# Mutating a nanobody against a fungal acylphosphatase

A helix glutamate, with a tyrosine and a loop glycine just after it, marked the site this nanobody faced on acylphosphatase from leotiomyceta. All structures and changes in binding here were computed, not measured.

Target sequence: MALTRVRFRVHGTVQGVSFRAFTQKRATEYGVTGWVQNSPDGRVSPPSSMDNIDQASDTEQVEGEIQGEPDLVQKLLKDVDKGPRHAHVVKLEKSDIETQEDEQSFEIRR

Starting nanobody: EVQLVESGGGLVQAGGSLRLSCVASGITLSSNTRAWYRQPPGNERDWVATINRGNENYADSVKGRFTVSRDNAKNTLYLQMNSLEPEDTATYYCWDVLNDIWGQGTLVTVSS

Backbone model:
């Protein structure tokens, strides 16, 4: 089965809630590859109970790329759209992009 | 019909080794990602290892001790478990990620 690669961007209350760790864990369990990061120029807050709630939290962004068998990529995108506990996903944008050869892992970028 | 059958569990002393097998029928292992999970007594099912197209991923708790592998000719997934510890005691399951199908499990008991 041919691989597919998807670029994604998630909007909402998605930083400071372990979103990147959640995504990496699920990707690793599914055997898909790619990367995830907090979007550039957005603040990456330490985990804390309060600091992301009162800021433009629905404008936070997490982005990345996912590569794998099409059904596995969709399974991970469903998880990302739901988000981890304490996240609030407002919107998920995605587009198909060209696959990369020899990608071995799913990484958190900083 | 897709079925997964685990075998190879049993009682082993700490420091010992076991090799688990998962035989698939109704699907070809080479076309699907396969994973091992375990459920310790009284606990939730935990991810152990995944193999996809020759890439191997491991939970931190088993890295360096467990090895996942695959024999496509036998349509069989393996988990080689070395340096077993009592906390490795669990029912071990294989999982077909794409079809969301689990085997019945095989019990591994590691005694002190």
């Amino acid at each position: 089965m041919a691989l597919t690669r998807v670029r994604f961007r998630v909007h909402g209350t998605v930083q400071g809630v372990s979103f990147r760790a959640f995504t990496q864990k699920r990707a690793t369990e599914y055997g898909v590859t790619g990367w995830v990061q907090n979007s550039p120029d957005g603040r990456v807050s330490p985990p804390s109970s309060m600091d992301n709630i009162d800021q433009a939290s629905d404008t936070e962004q997490v982005e990345g790329e996912i590569q794998g068998e099409p059904d596995l990529v969709q399974k991970l995108l469903k998880d990302v759209d739901k988000g981890p506990r304490h996240a609030h996903v407002v919107k998920l944008e995605k587009s198909d992009i060209e696959t990369q050869e020899d990608e071995q892992s799913f990484e958190i970028r900083r | 019909e897709v079925q997964l059958v685990e075998s190879g569990g049993g009682l082993v002393q700490a420091g010992g080794s076991l090799r688990l097998s998962c035989v698939a029928s109704g699907i070809t292992l080479s076309s699907n990602t396969r994973a091992w999970y375990r459920q310790p007594p009284g606990n939730e099912r935990d991810w152990v290892a995944t193999i996809n197209r020759g890439n191997e991923n491991y939970a931190d708790s088993v890295k360096g001790r467990f090895t996942v592998s695959r024999d496509n000719a036998k349509n069989t997934l393996y988990l080689q478990m070395n340096s077993l510890e009592p906390e490795d005691t669990a029912t071990y399951y294989c999982w077909d990620v794409l079809n969301d199908i689990w085997g019945q499990g095989t019990l591994v008991t590691v005694s002190s």

Numbering was sequential along each chain, with no antibody scheme. That glutamate, target E29, hydrogen-bonded to binder Y37 and lay against binder W47. CDR2 followed the target backbone from T28 to G31, while CDR3 covered target Y30, D71, L72 and K75. Each variant was built on and compared with the baseline, the best design so far.

## L to R at position 98

Binder L98, in CDR3, rested on target D71 and L72. The mutation was likely a setback for binding, and was dropped. Arginine formed a salt bridge with target E69, but the leucine's packing went, as did the bond from binder T33 to the target Y30 backbone. The charge pair apparently did not repay those losses.

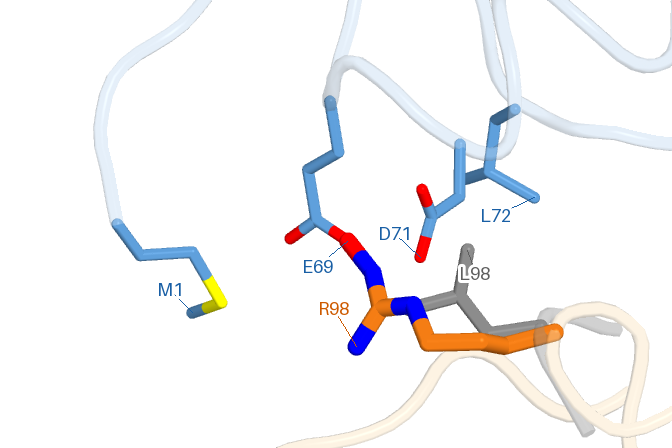
L to R at position 98 near target E69, D71 and L72, with the old side chain gray, the new one orange and target residues blue. Dashes in these pictures mark polar contacts in a single prediction; the discussion ignores those that don't recur across predictions.

## T to A at position 33, N to R at position 55

Binder T33 (CDR1) hydrogen-bonded to the target Y30 backbone, and binder N55 (CDR2) lay against target Q104. The prediction: a better binder, and the new baseline. Alanine only grazed target Y30 and L72, while arginine bonded to the target G31 backbone and packed against target T33 and Q104. Its reach may have helped, but neither mutation was tested alone.

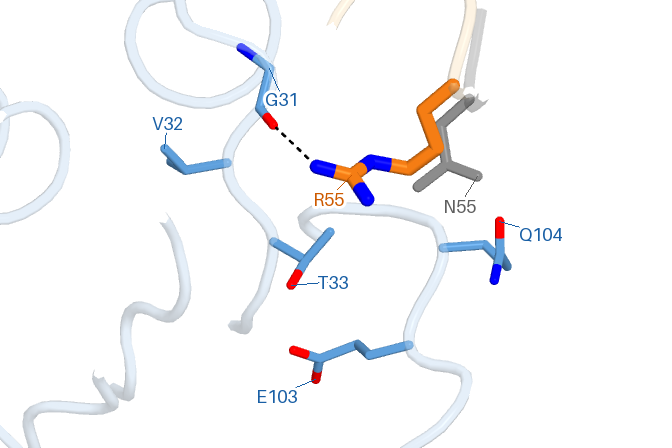
N to R at position 55, with target G31, T33 and Q104.

## S to I at position 31

Binder S31, in CDR1, brushed target L72. Once isoleucine was introduced, the predicted interaction persisted essentially unaltered, so the baseline stood. The new side chain met target M1, a chain end perhaps too mobile to reward packing.

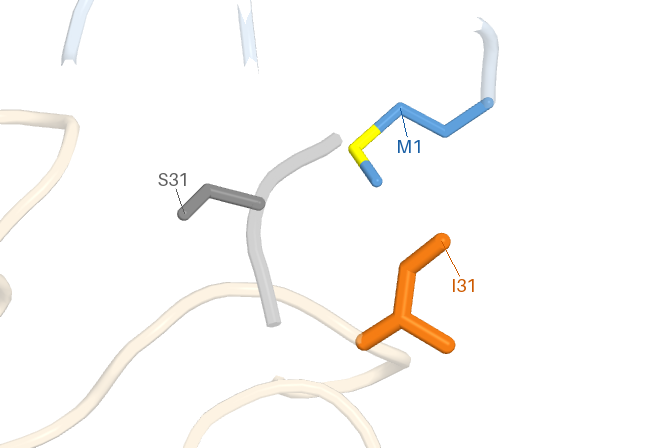
S to I at position 31, with target M1.

## N to S at position 57

Binder N57, in CDR2, packed against target T28 and hydrogen-bonded to its backbone. The computed outcome for target engagement was a large loss, and serine was discarded. No reliable binding arrangement emerged. Serine can also hydrogen-bond, but was probably too short here.

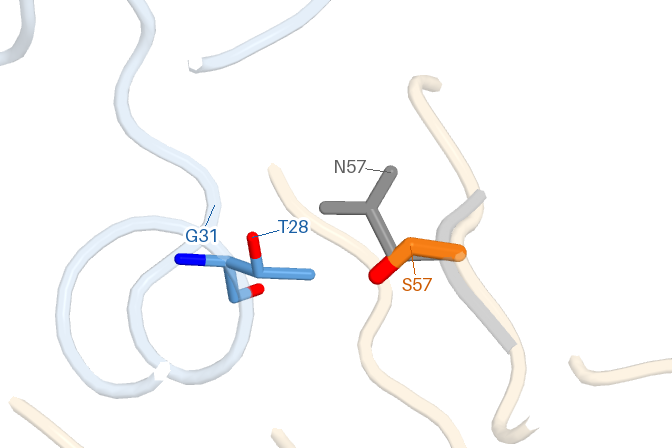
N to S at position 57, with target T28 and G31.

## A to T at position 33, N to Y at position 52

Binder A33 skimmed target Y30 and L72, and binder N52 (CDR2) hydrogen-bonded to target E69 and the G31 backbone. The pair was likely a setback, and was not kept. Threonine regained its bond to target Y30. Tyrosine packed against target G31, E69 and L72 and bonded to the E69 backbone, but lacked asparagine's bonds, and binder R55 left target T33. The ring may have fitted poorly, though either mutation could have been responsible.

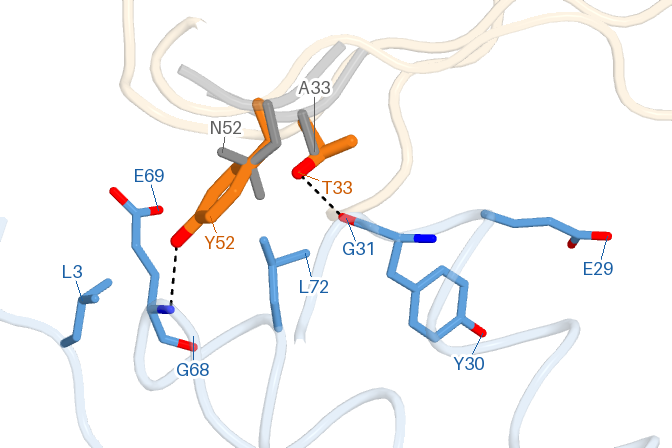
N to Y at position 52 and A to T at position 33, with target Y30, G31, E69 and L72.

## N to V at position 52, N to R at position 57

These binder asparagines held the target backbone at G31 and T28, respectively. The prediction: a much worse binder, leaving the baseline in place. The complex could not be modelled convincingly. Valine cannot hydrogen-bond through its side chain and arginine is far longer than asparagine, so both anchors may have failed.

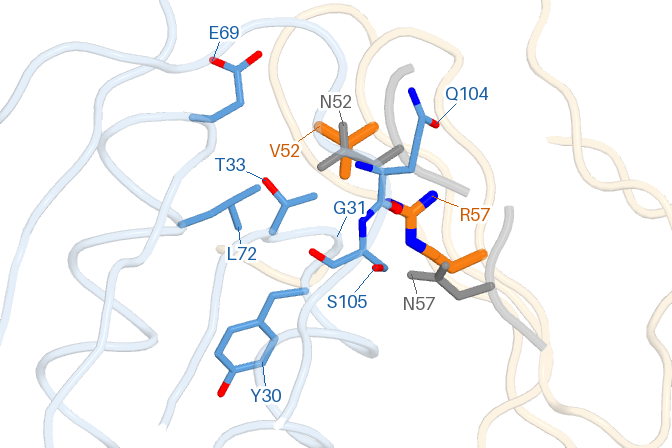
N to V at position 52 and N to R at position 57, with target G31, E69 and Q104.

## T to A at position 50, L to V at position 98

Binder T50, in CDR2, lay against target E29 and bonded to its backbone; binder L98 covered target D71 and L72. Once both were shortened, the predicted interaction weakened sharply, and the variant was set aside. Its placement was uncertain. Losing the threonine hydroxyl was a plausible cause, although not an isolated one.

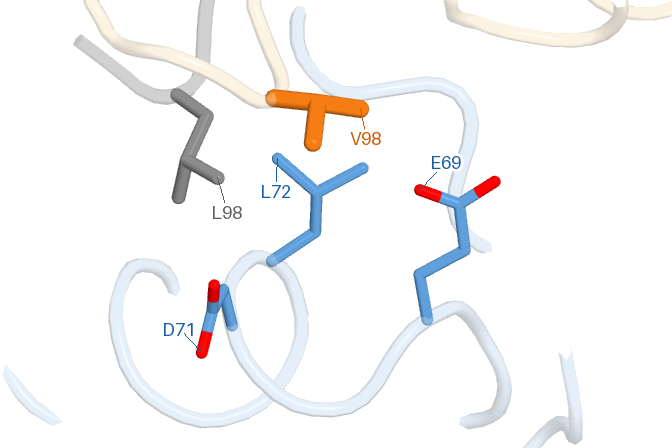
L to V at position 98, with target E69, D71 and L72.

## R to K at position 53

Binder R53, in CDR2, made a salt bridge with target E69 and bonded to the target M1 backbone. The computed outcome of this swap was a large loss of engagement, so arginine stayed. No trustworthy complex formed despite the conserved charge, suggesting that arginine's reach and broad hydrogen-bonding head mattered.

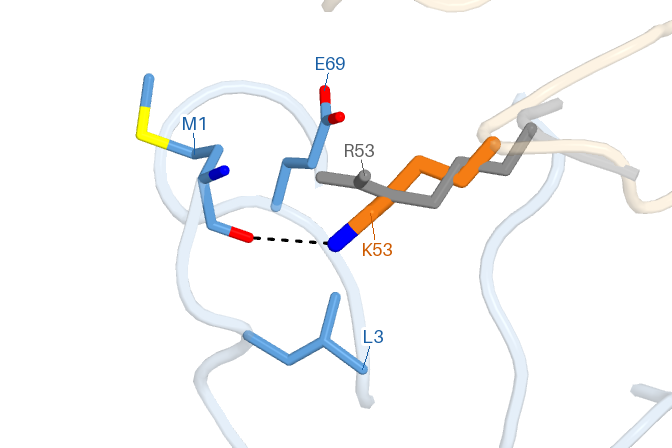
R to K at position 53, with target M1, L3 and E69.

## L to G at position 98

Binder L98 still sat on target D71 and L72. Glycine was likely an improvement, and entered the baseline. It scarcely touched those residues, but binder S30 gained a hydrogen bond to target D71, and binder S31 and V97 gained packing on target L72 and K75, respectively. Removing the side chain seemed to let its neighbours settle closer.

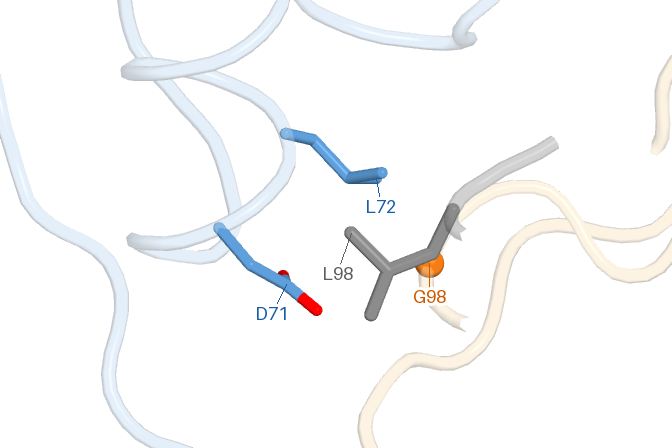
L to G at position 98, with target D71 and L72.

## T to V at position 50, G to P at position 98

Binder T50 bonded to the target E29 backbone, and binder G98 lightly touched target D71 and L72. The prediction: a much worse binder, not carried forward. Valine kept threonine's packing without its hydrogen bond. Proline pressed on target D71 and L72, while binder S31 lost L72. The missing hydroxyl, a stiffer loop or both could explain this.

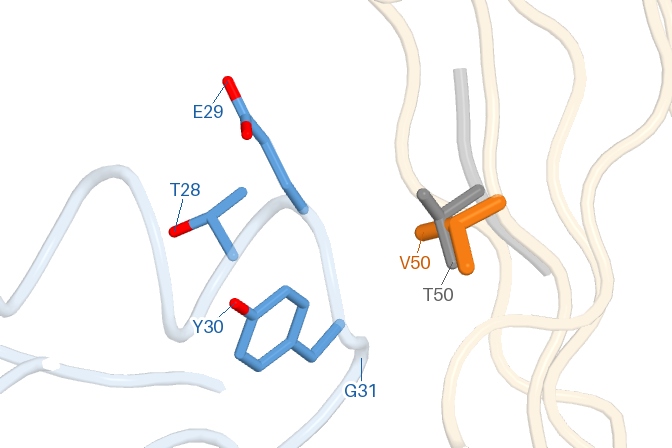
T to V at position 50, with target E29 and Y30.

## N to L at position 52, G to T at position 98

Binder N52 bonded to target G31 and E69, while binder G98 sat near target D71 and L72. Once these mutations were introduced, predicted binding weakened greatly, and the baseline was retained. No dependable pose was found. Leucine lacked the polar amide, and threonine may have refilled the space glycine had freed.

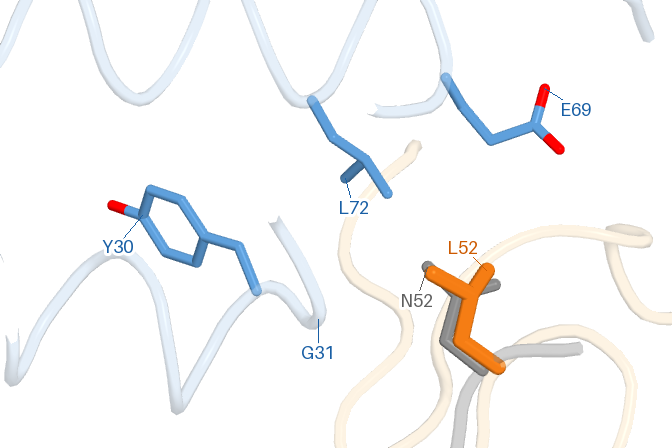
N to L at position 52, with target G31, E69 and L72.

## L to V at position 29, S to P at position 31

In CDR1, binder L29 had no lasting target contact, and binder S31 lay against target E69 and L72. The computed outcome for engagement was little change, and neither mutation was adopted. Valine stayed clear, proline grazed target M1 and E69, and binder S30 lost its bond to target D71. These edge contacts appeared dispensable.

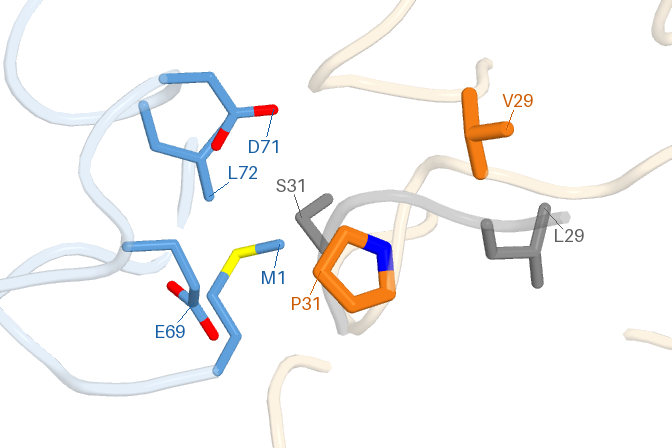
S to P at position 31 and L to V at position 29, with target M1, E69 and D71.

## N to Y at position 32, R to F at position 53

Binder N32 (CDR1) brushed target E69; binder R53 bonded to the target M1 backbone and lay against target L3. The pair was likely a major setback, and was rejected. The nanobody had no well-defined position. Losing arginine beside an acidic residue may have hurt, as may crowding by the rings.

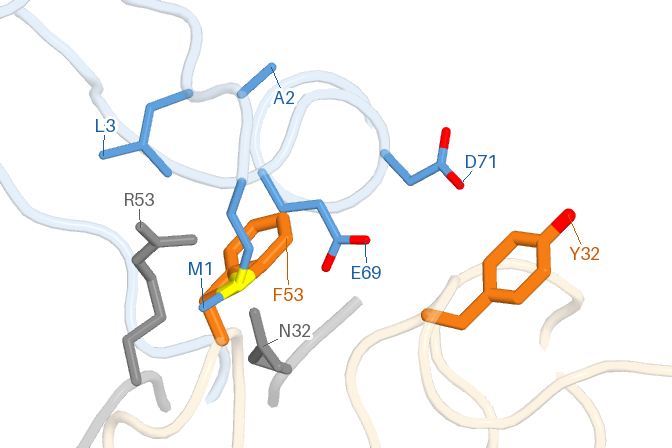
R to F at position 53 and N to Y at position 32, with target M1, L3 and E69.

## V to D at position 97, D to N at position 100

In CDR3, binder V97 nestled against target Y30, L72 and K75, and binder D100 just reached K75. The prediction: a far weaker binder, also dropped. No credible complex emerged. Burying aspartate against a largely nonpolar patch was probably costly, though the other mutation could have contributed.

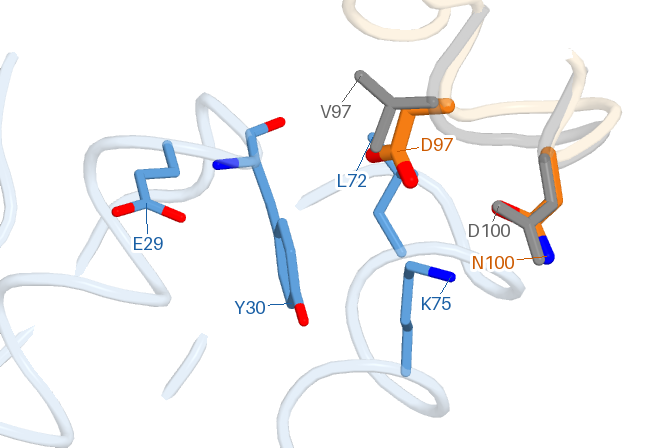
V to D at position 97 and D to N at position 100, with target Y30, L72 and K75.

## T to L at position 50, W to Y at position 95

Binder T50 held target E29, and binder W95 (CDR3) covered target Y30 and K75. Once both were replaced, the modelled interaction weakened markedly, so the baseline stood. The nanobody shifted: leucine met target Y30 and L72, and tyrosine only grazed K75. Binder N52 and N57 found new partners, while binder S30, S31 and W47 lost contacts. The original fit may have needed the hydroxyl, the larger ring or both.

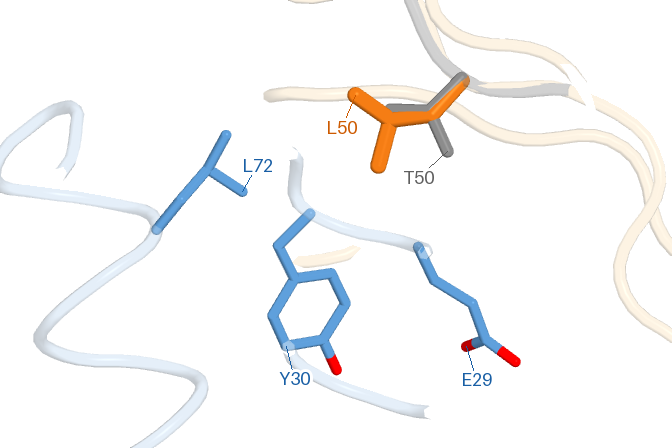
T to L at position 50, with target E29, Y30 and L72.

## V to Y at position 97, G to N at position 98

Binder V97 packed against target Y30, L72 and K75, with binder G98 skimming target D71 and L72. The computed outcome was a large loss of engagement, and the pair was discarded. The pose was unresolved, possibly because the added bulk crowded CDR3 against the target helices.

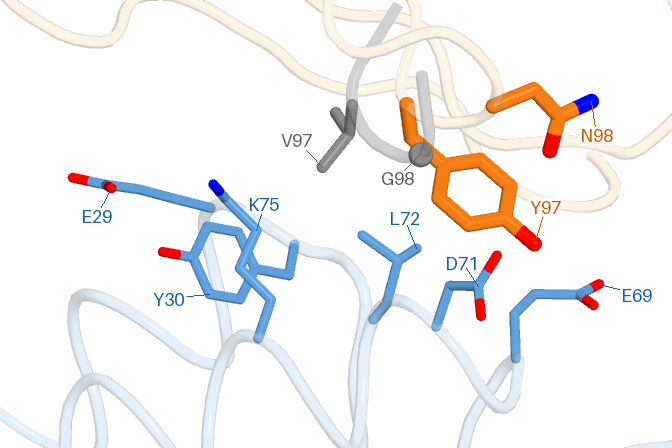
V to Y at position 97 and G to N at position 98, with target Y30, D71, L72 and K75.

## R to L at position 55, E to L at position 56

Binder R55 bonded to the target G31 backbone and lay against target T33 and Q104; binder E56 made no persistent contact. The pair was likely an improvement, and became the baseline. L55 packed against target G31 and Q104, while L56 stayed off the target. Compact packing or removal of an acid near an acidic site may have helped, but the contacts did not settle which.

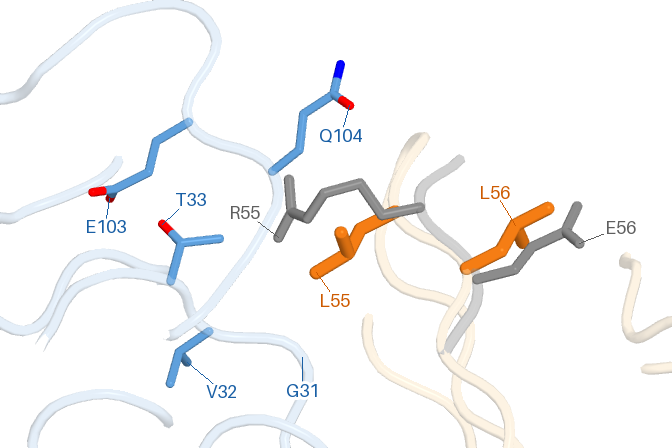
R to L at position 55 and E to L at position 56, with target G31, T33 and Q104.

## R to M at position 34

Binder R34, in CDR1, had no stable target contact. The prediction: no real change in binding, so arginine remained. Methionine also stayed clear of the target, and binder L55 lost its contact with target G31 at no evident cost.

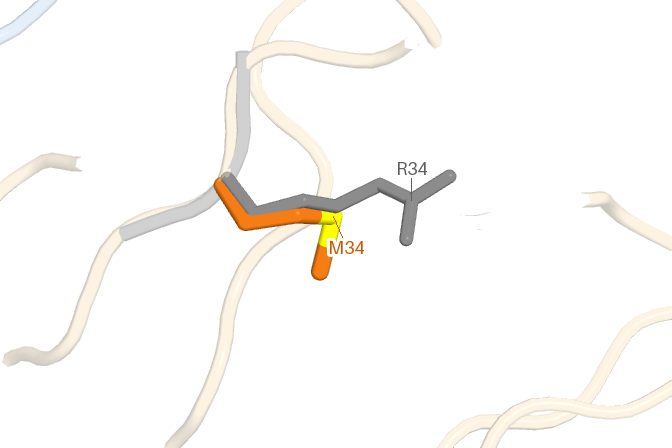
R to M at position 34, with no target residue close enough to draw.

## What the predictions favored

The best design carried A33, L55, L56 and G98. It had a confidently modelled interface and was predicted to bind far better than the starting nanobody.

Final sequence: EVQLVESGGGLVQAGGSLRLSCVASGITLSSNARAWYRQPPGNERDWVATINRGLLNYADSVKGRFTVSRDNAKNTLYLQMNSLEPEDTATYYCWDVGNDIWGQGTLVTVSS

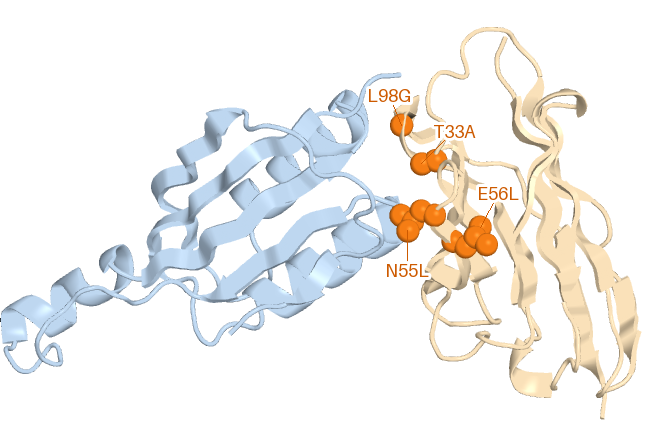
The whole final complex, with the target pale blue, the binder pale orange and side chains changed from the start as orange spheres.

The predictions favored precisely sized polar side chains along the target backbone: binder N57 at T28, T50 at E29 and N52 at G31. Beside target E69 they favored binder R53, which even lysine could not replace. Binder Y37 and W47 flanked target E29 but were never varied.

Target Y30, L72 and K75 suited the nonpolar binder W95 and V97, with glycine at binder position 98 apparently leaving room to approach. Leucine at binder position 55 suited target G31 and Q104, while positions 29, 31 and 34 tolerated the changes tried. The predictions argued against losing the CDR2 hydrogen bonds at positions 50, 52 and 57, placing charge or bulk at 97, or refilling 98, although much of that evidence came from paired mutations.